Scientist: The target is a DUF1381 domain-containing protein: MEMNIKQYFLVERDEKGQETCLIKNYGNGFNKGGTPQSAHKFMNEADAKTACTVQNTLATIFGNNTFTYYIEETISRTKKQQDGQNYVEGTEETE

The starting design is a 92-residue minibinder: SNKYKRVQNDGKFQAIVKKVLGWSDTAKNEEFDGLLAEMQSIADANPGRPGIVRAYRRIKRRLQEERKRRSPRDVVRSALYAFRGLVLLLAQ

This is the structural model for those sequences.
């Protein structure tokens, strides 16, 4: 199974070098305090790039000494049978 | 450095407005959300300044009404100018 799912999320780095992932609130943009697990996920890179541009422009406008970048996350999922072998589509008996 | 210096300077503010107005509608909407959130943060940080709190409440009501009827371009432009106005009031 070669299913690779690409997702993207944003990381904000503060002036002390501390990093937090951005989470999305209802209609209020992004908040900090997230983890890679809890971060808002983008399914395409263009949207993540756009969000970075918005966040960095907001930081400029607000005079924050922060920098936002994004992470490309690849998730590989493989179907397994109870004996540890990969599940192969169509191996099930049809009757 | 001064937190909101760039929006208080007229030339720098106009450059920011021009930049944002050239973005996609998605990016303009995200900018709007961020501007509104920061204005709320300003009001929340200044409970002892009723002029700031009243100005924010009026701005929020107006911008939310505009969002129902106007393009993302018009709405984000209004939010940028409203944010500048609140910052200038804060600086008094």

How does it sit?

Colleague: Along a target helix. Binder W23, E30 and E31 cover the stretch from target T53 to L58, and K19 hydrogen-bonds to target T57. Binder Y4, R6, V7, I16, L35, E38 and F83 gather around target T60, I61 and F62, while K3 makes a backbone hydrogen bond with target G63. All structures and outcomes here are computed, and none has been measured.

Scientist: If the start acquires E30M, which way does binding move?

Colleague: Upward, the prediction says. In the binder's second helix, glutamate touches target V54, while methionine reaches A51 too. A flexible, uncharged chain probably suits that nonpolar patch. This candidate becomes the reference, the best so far, on which further swaps are made.

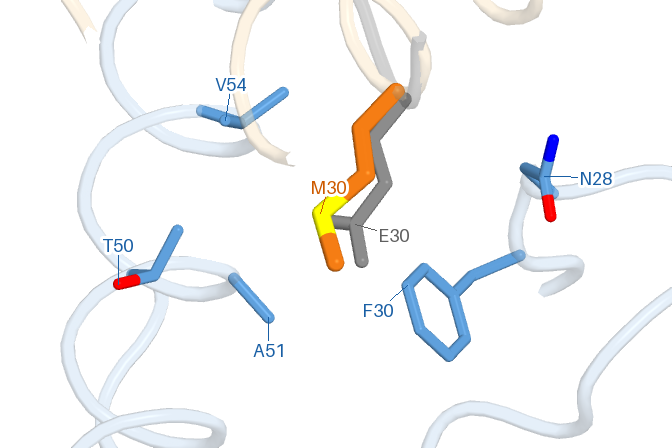
E30M near target A51 and V54, with the old side chain gray, the new one orange and target residues blue. In every panel, a dashed line is a polar contact in that particular model; a bond that most other predictions lack is treated as absent in the text.

Scientist: Suppose we swap in L35E. Is that an upgrade?

Colleague: No, a large predicted downgrade. Leucine, also in the second helix, rests against target L58 and F62, and with glutamate the binder cannot be placed reliably. Burying a charge between those hydrophobic residues is probably costly.

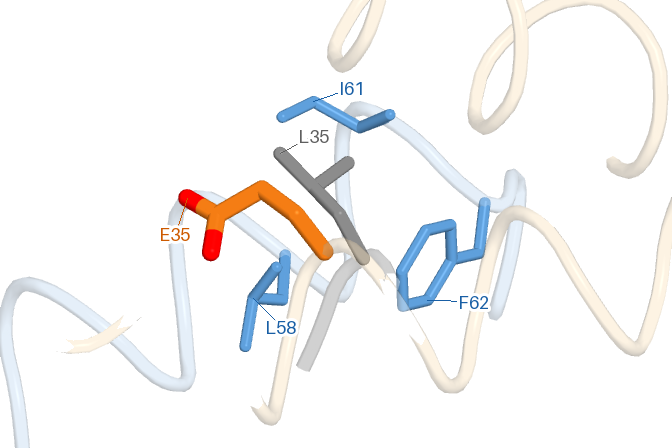
L35E laid onto the earlier pose, beside target L58, I61 and F62.

Scientist: Would E31H make a stronger or weaker candidate?

Colleague: Neither; predicted binding seems equivalent. Histidine leans on target L58 just as glutamate does, with no new partner, so the reference keeps E31.

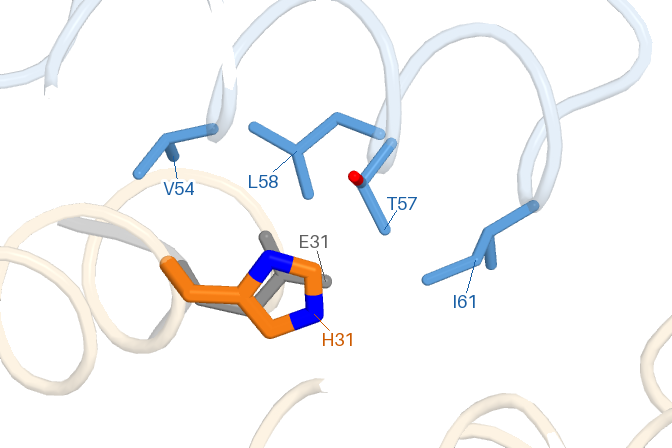
E31H beside target V54, T57, L58 and I61.

Scientist: Where does binding go if the reference acquires Y4N?

Colleague: Sharply downward, as modelled. This loop tyrosine lies against target F62, whereas asparagine finds no lasting partner. Binder R6 also leaves target T60 and K19 loses its hydrogen bond to T57, although E31 gains target V54. The ring may steady the binder beyond its own contact.

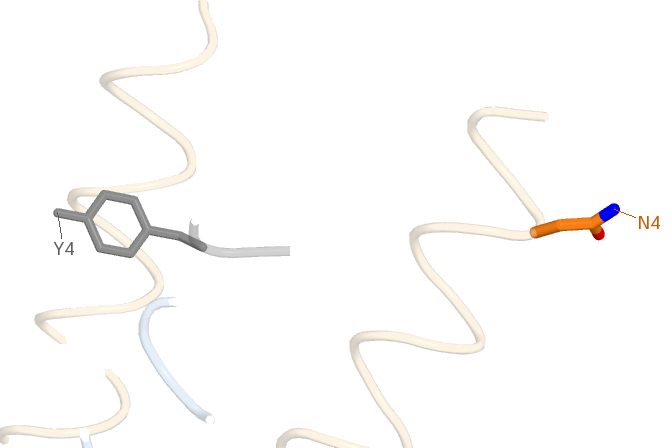
Y4N, with the old binder laid onto the new pose.

Scientist: Would swapping in F83M be an upgrade?

Colleague: No, a steep downgrade in predicted binding. From the binder's fourth helix, both side chains touch target I61 and F62, and the candidate even adds contacts with target G63 and V54 elsewhere. The contacts don't explain the loss; perhaps a rigid ring fills the space better.

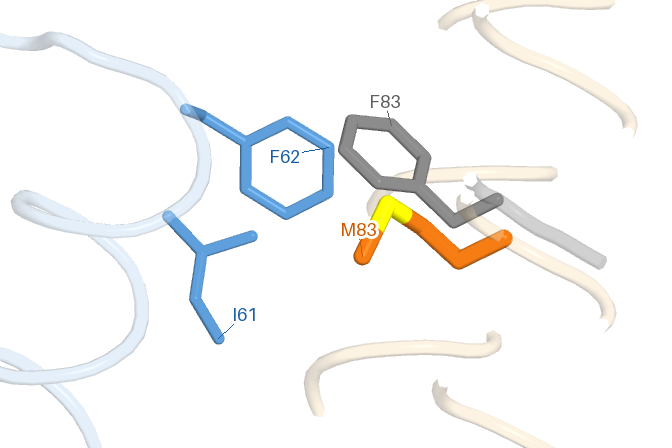
F83M beside target I61 and F62.

Scientist: Is the E31T candidate stronger or weaker?

Colleague: Far weaker, by prediction. Glutamate touches target L58, but with threonine no dependable arrangement emerges. A short side chain carrying a hydroxyl may fit this spot poorly.

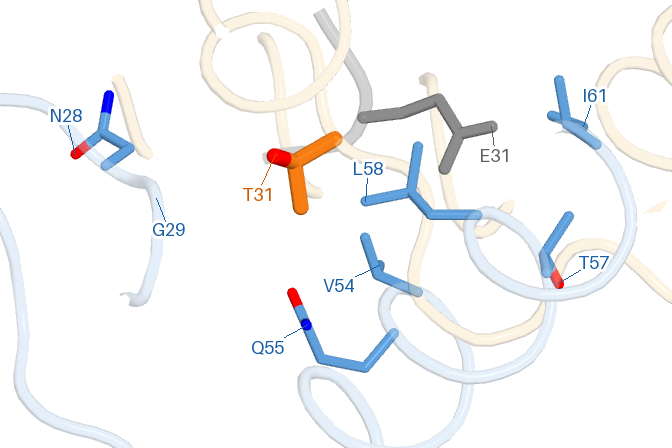
E31T laid onto the earlier pose, near target V54, T57 and L58.

Scientist: And which way does binding move with E31I?

Colleague: Upward, as computed. Isoleucine keeps target L58 and adds V54 and T57, while binder L35 gains target I61. It branches like threonine, so its wholly nonpolar surface is the likelier advantage. The reference now carries E30M+E31I.

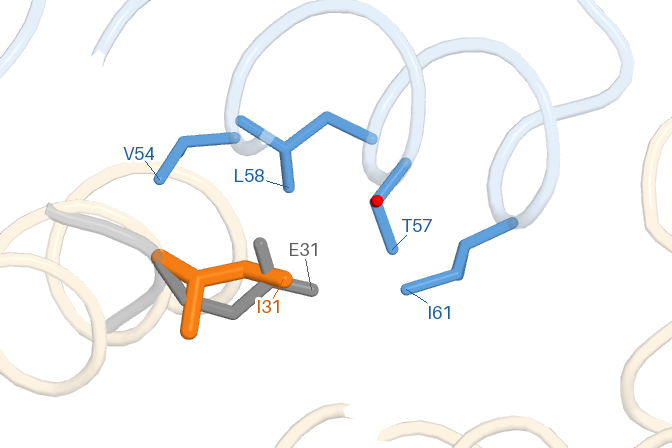
E31I beside target V54, T57, L58 and I61.

Scientist: Suppose we put in I31V+D33E. An upgrade?

Colleague: No, the prediction is more of a wash. Valine retains only target V54, and binder L35 loses target L58 and I61. Binder E33 still touches target N28, but without aspartate's hydrogen bonds. The thinner contacts don't account for the level result. The reference stands.

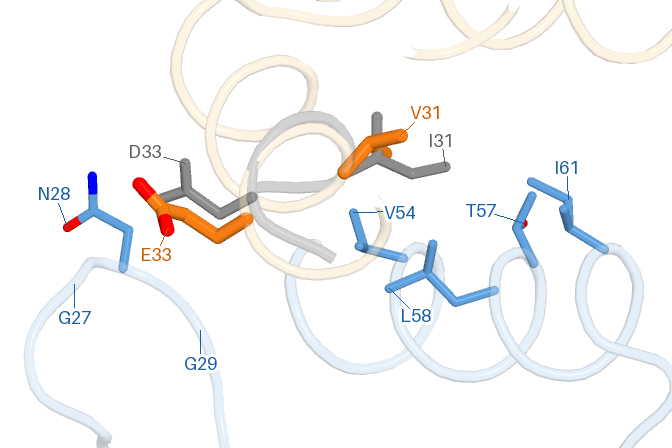
I31V+D33E near target N28, V54, T57 and L58.

Scientist: Would R6N+W23M be stronger or weaker?

Colleague: Stronger, the modelling suggests. Both are binder loop positions. Arginine rests on target T60, whereas asparagine hydrogen-bonds to its backbone. Methionine keeps target T57 but gives up tryptophan's contacts with T53 and V54. Binder I16 gains target T60, while K3 loses its backbone bond to G63 and D33 loosens its hold on target N28. The new hydrogen bond may help, but neither swap can be credited alone. Both join the reference.

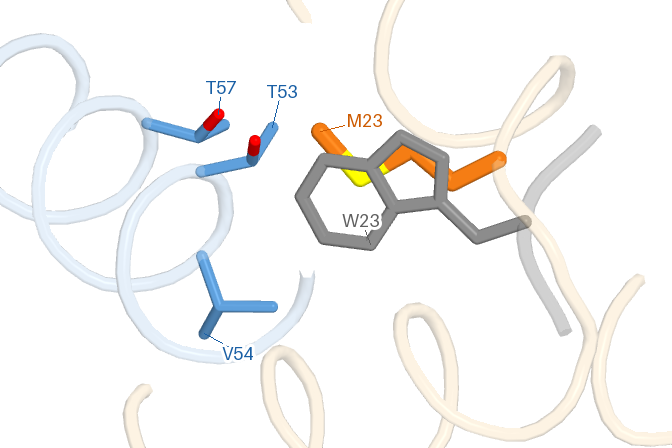
W23M beside target T53, V54 and T57.

Scientist: If that reference acquires I16L, where does binding go?

Colleague: Probably nowhere; the prediction stays flat. In the binder's first helix, either isomer covers target T60 and I61, so the branching seems unimportant. I16 stays.

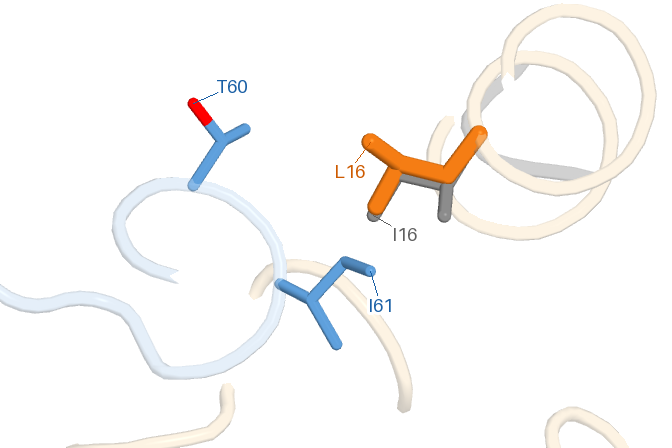
I16L beside target T60 and I61.

Scientist: Is swapping in L35Y an upgrade?

Colleague: No, a large computed downgrade. Leucine now touches only target F62. Tyrosine adds I61, but binder F83 loses that same residue and I16 loses target T60. The bigger ring may crowd its neighbours out.

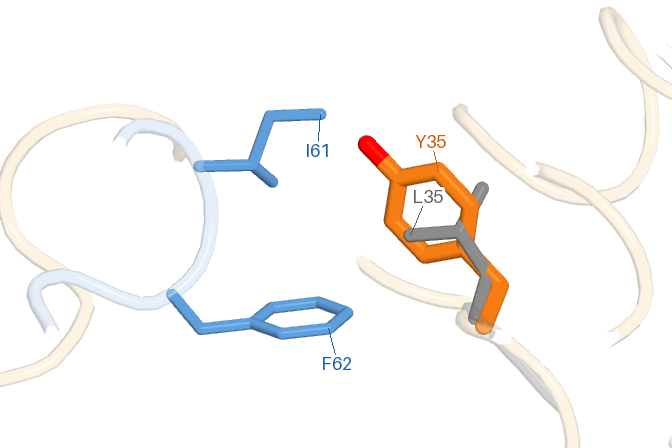
L35Y beside target I61 and F62.

Scientist: Does K3P+N6F make a stronger or weaker candidate?

Colleague: Neither, by prediction. Lysine's hydrogen bond to target N64 goes, and proline only grazes target F62 and G63. Phenylalanine lies against target T60 in place of asparagine's bond, and binder I16 slips off T60. New packing may offset the lost bonds, but neither swap is kept.

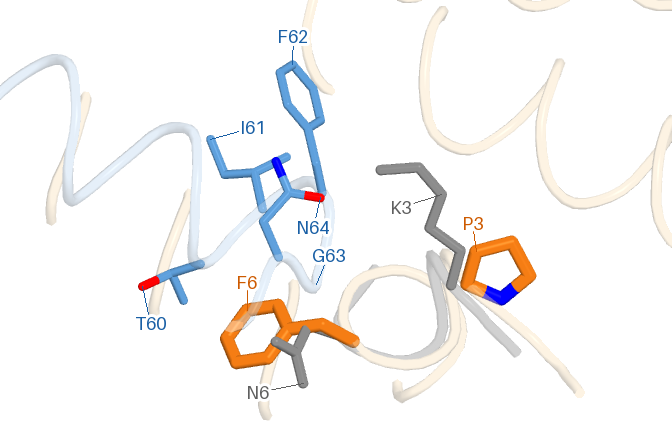
K3P+N6F beside target T60 through N64.

Scientist: Which direction would K3V+E38W take binding?

Colleague: It is expected to stay level. Valine trades the bond to target N64 for contact with F62, which binder position 38 touches as either glutamate or tryptophan. Binder N6 gains a bond to target I61's backbone and M23 reaches target V54, but Y4, V7 and I16 lose target F62, I61 and T60 respectively. The changes seem to cancel, and the reference holds.

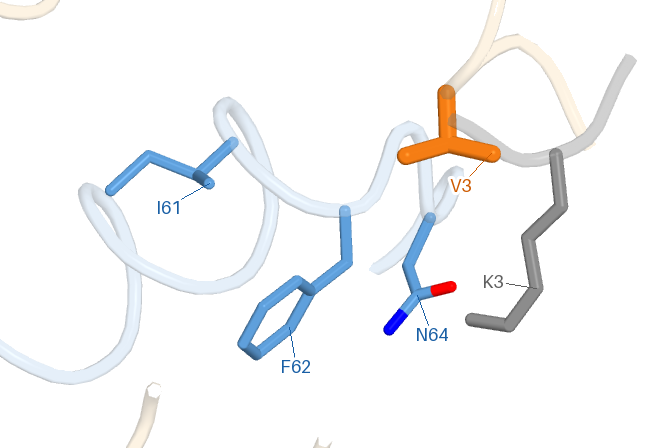
K3V beside target I61, F62 and N64.

Scientist: Suppose K3R goes in alone. Is that an upgrade?

Colleague: No, a predicted wash. Arginine keeps the hydrogen bond to target N64 and adds one to the backbone of F62. Such bonds compete with water, which may leave little net gain. K3 remains.

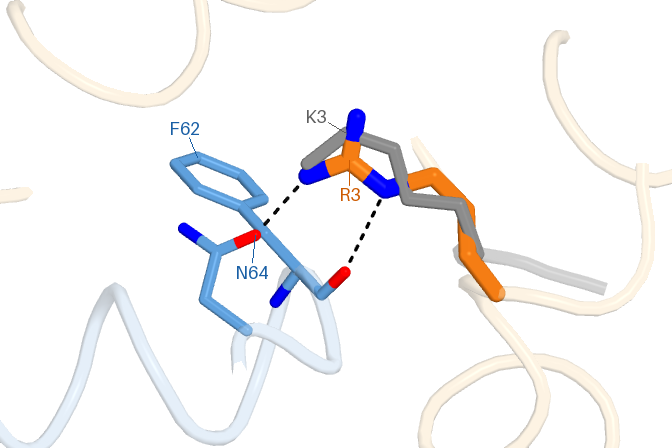
K3R beside target F62 and N64.

Scientist: Would the G34I+L35F candidate be stronger or weaker?

Colleague: Weaker, as modelled. Glycine hardly reaches target L58 and F62, while isoleucine meets G29 and L58. Phenylalanine extends from target F62 to L58 and I61. Binder M23 and T26 gain contacts too, but K3, V7 and I16 lose target N64, I61 and T60 respectively. Added bulk in the second helix may tilt the binder, though the blame can't be divided. Both swaps are dropped.

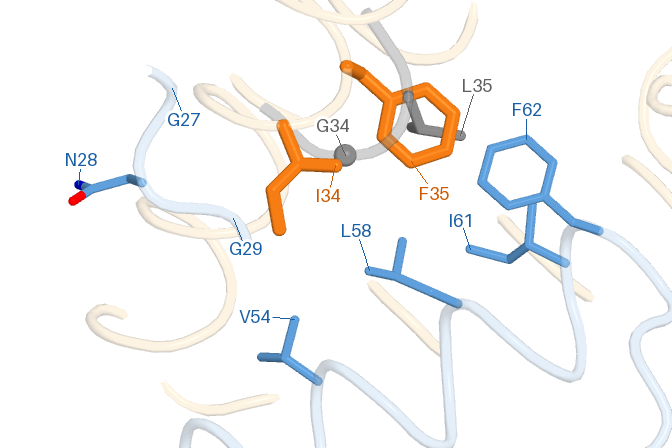
G34I+L35F near target G29, L58, I61 and F62.

Scientist: If the reference acquires Y4V+M30V, how does binding move?

Colleague: Far downward, the prediction says. Binder V4 has no stable contact to replace tyrosine's with target F62, and V30 keeps target V54 but exchanges A51 for N28. Binder N2 and K3 settle onto target G63 and F62, while K3's bond to N64 and V7's contact with I61 disappear. Given Y4N, losing the ring is a plausible cause, but M30V may contribute.

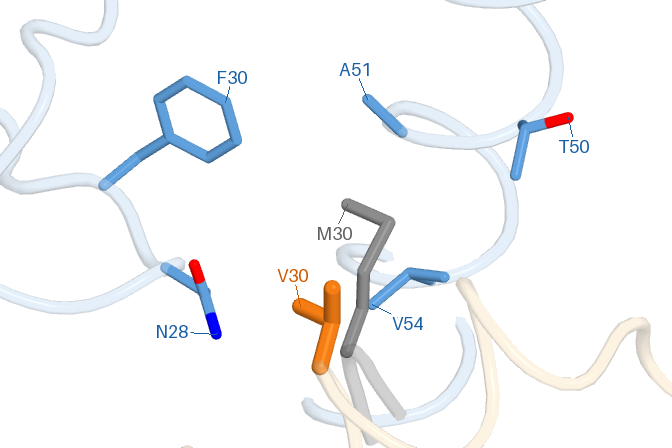
M30V near target N28, A51 and V54.

Scientist: Which design comes out best overall?

Colleague: The one carrying R6N+W23M+E30M+E31I. It is predicted to bind far better than the start, with a confidently modelled interface: SNKYKNVQNDGKFQAIVKKVLGMSDTAKNMIFDGLLAEMQSIADANPGRPGIVRAYRRIKRRLQEERKRRSPRDVVRSALYAFRGLVLLLAQ

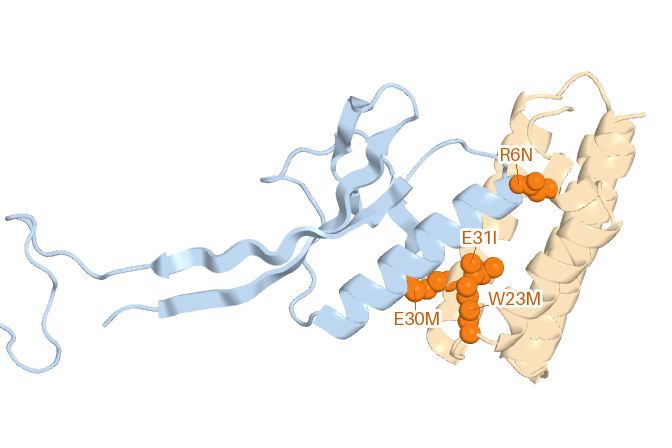
The final complex, with the target pale blue, the binder pale orange and side chains that differ from the start as orange spheres.

Scientist: So what does this target want from a binder?

Colleague: The predictions favor nonpolar cover along its helix: methionine at binder position 30 against target A51 and V54, and isoleucine at 31 against target V54, T57 and L58, with valine tolerated alongside D33E. Around target I61 and F62, they favor the binder's aromatic Y4 and F83, a modestly sized leucine at 35, and isoleucine or leucine at 16. Binder N6 and M23 are supported only as a pair, and position 3 accepts varied side chains.

They argue against removing the ring at 4 or 83, putting threonine at 31 or a negative charge at 35, and adding bulk around 34 and 35. Extra contacts alone don't ensure better predicted binding, especially when they displace existing ones.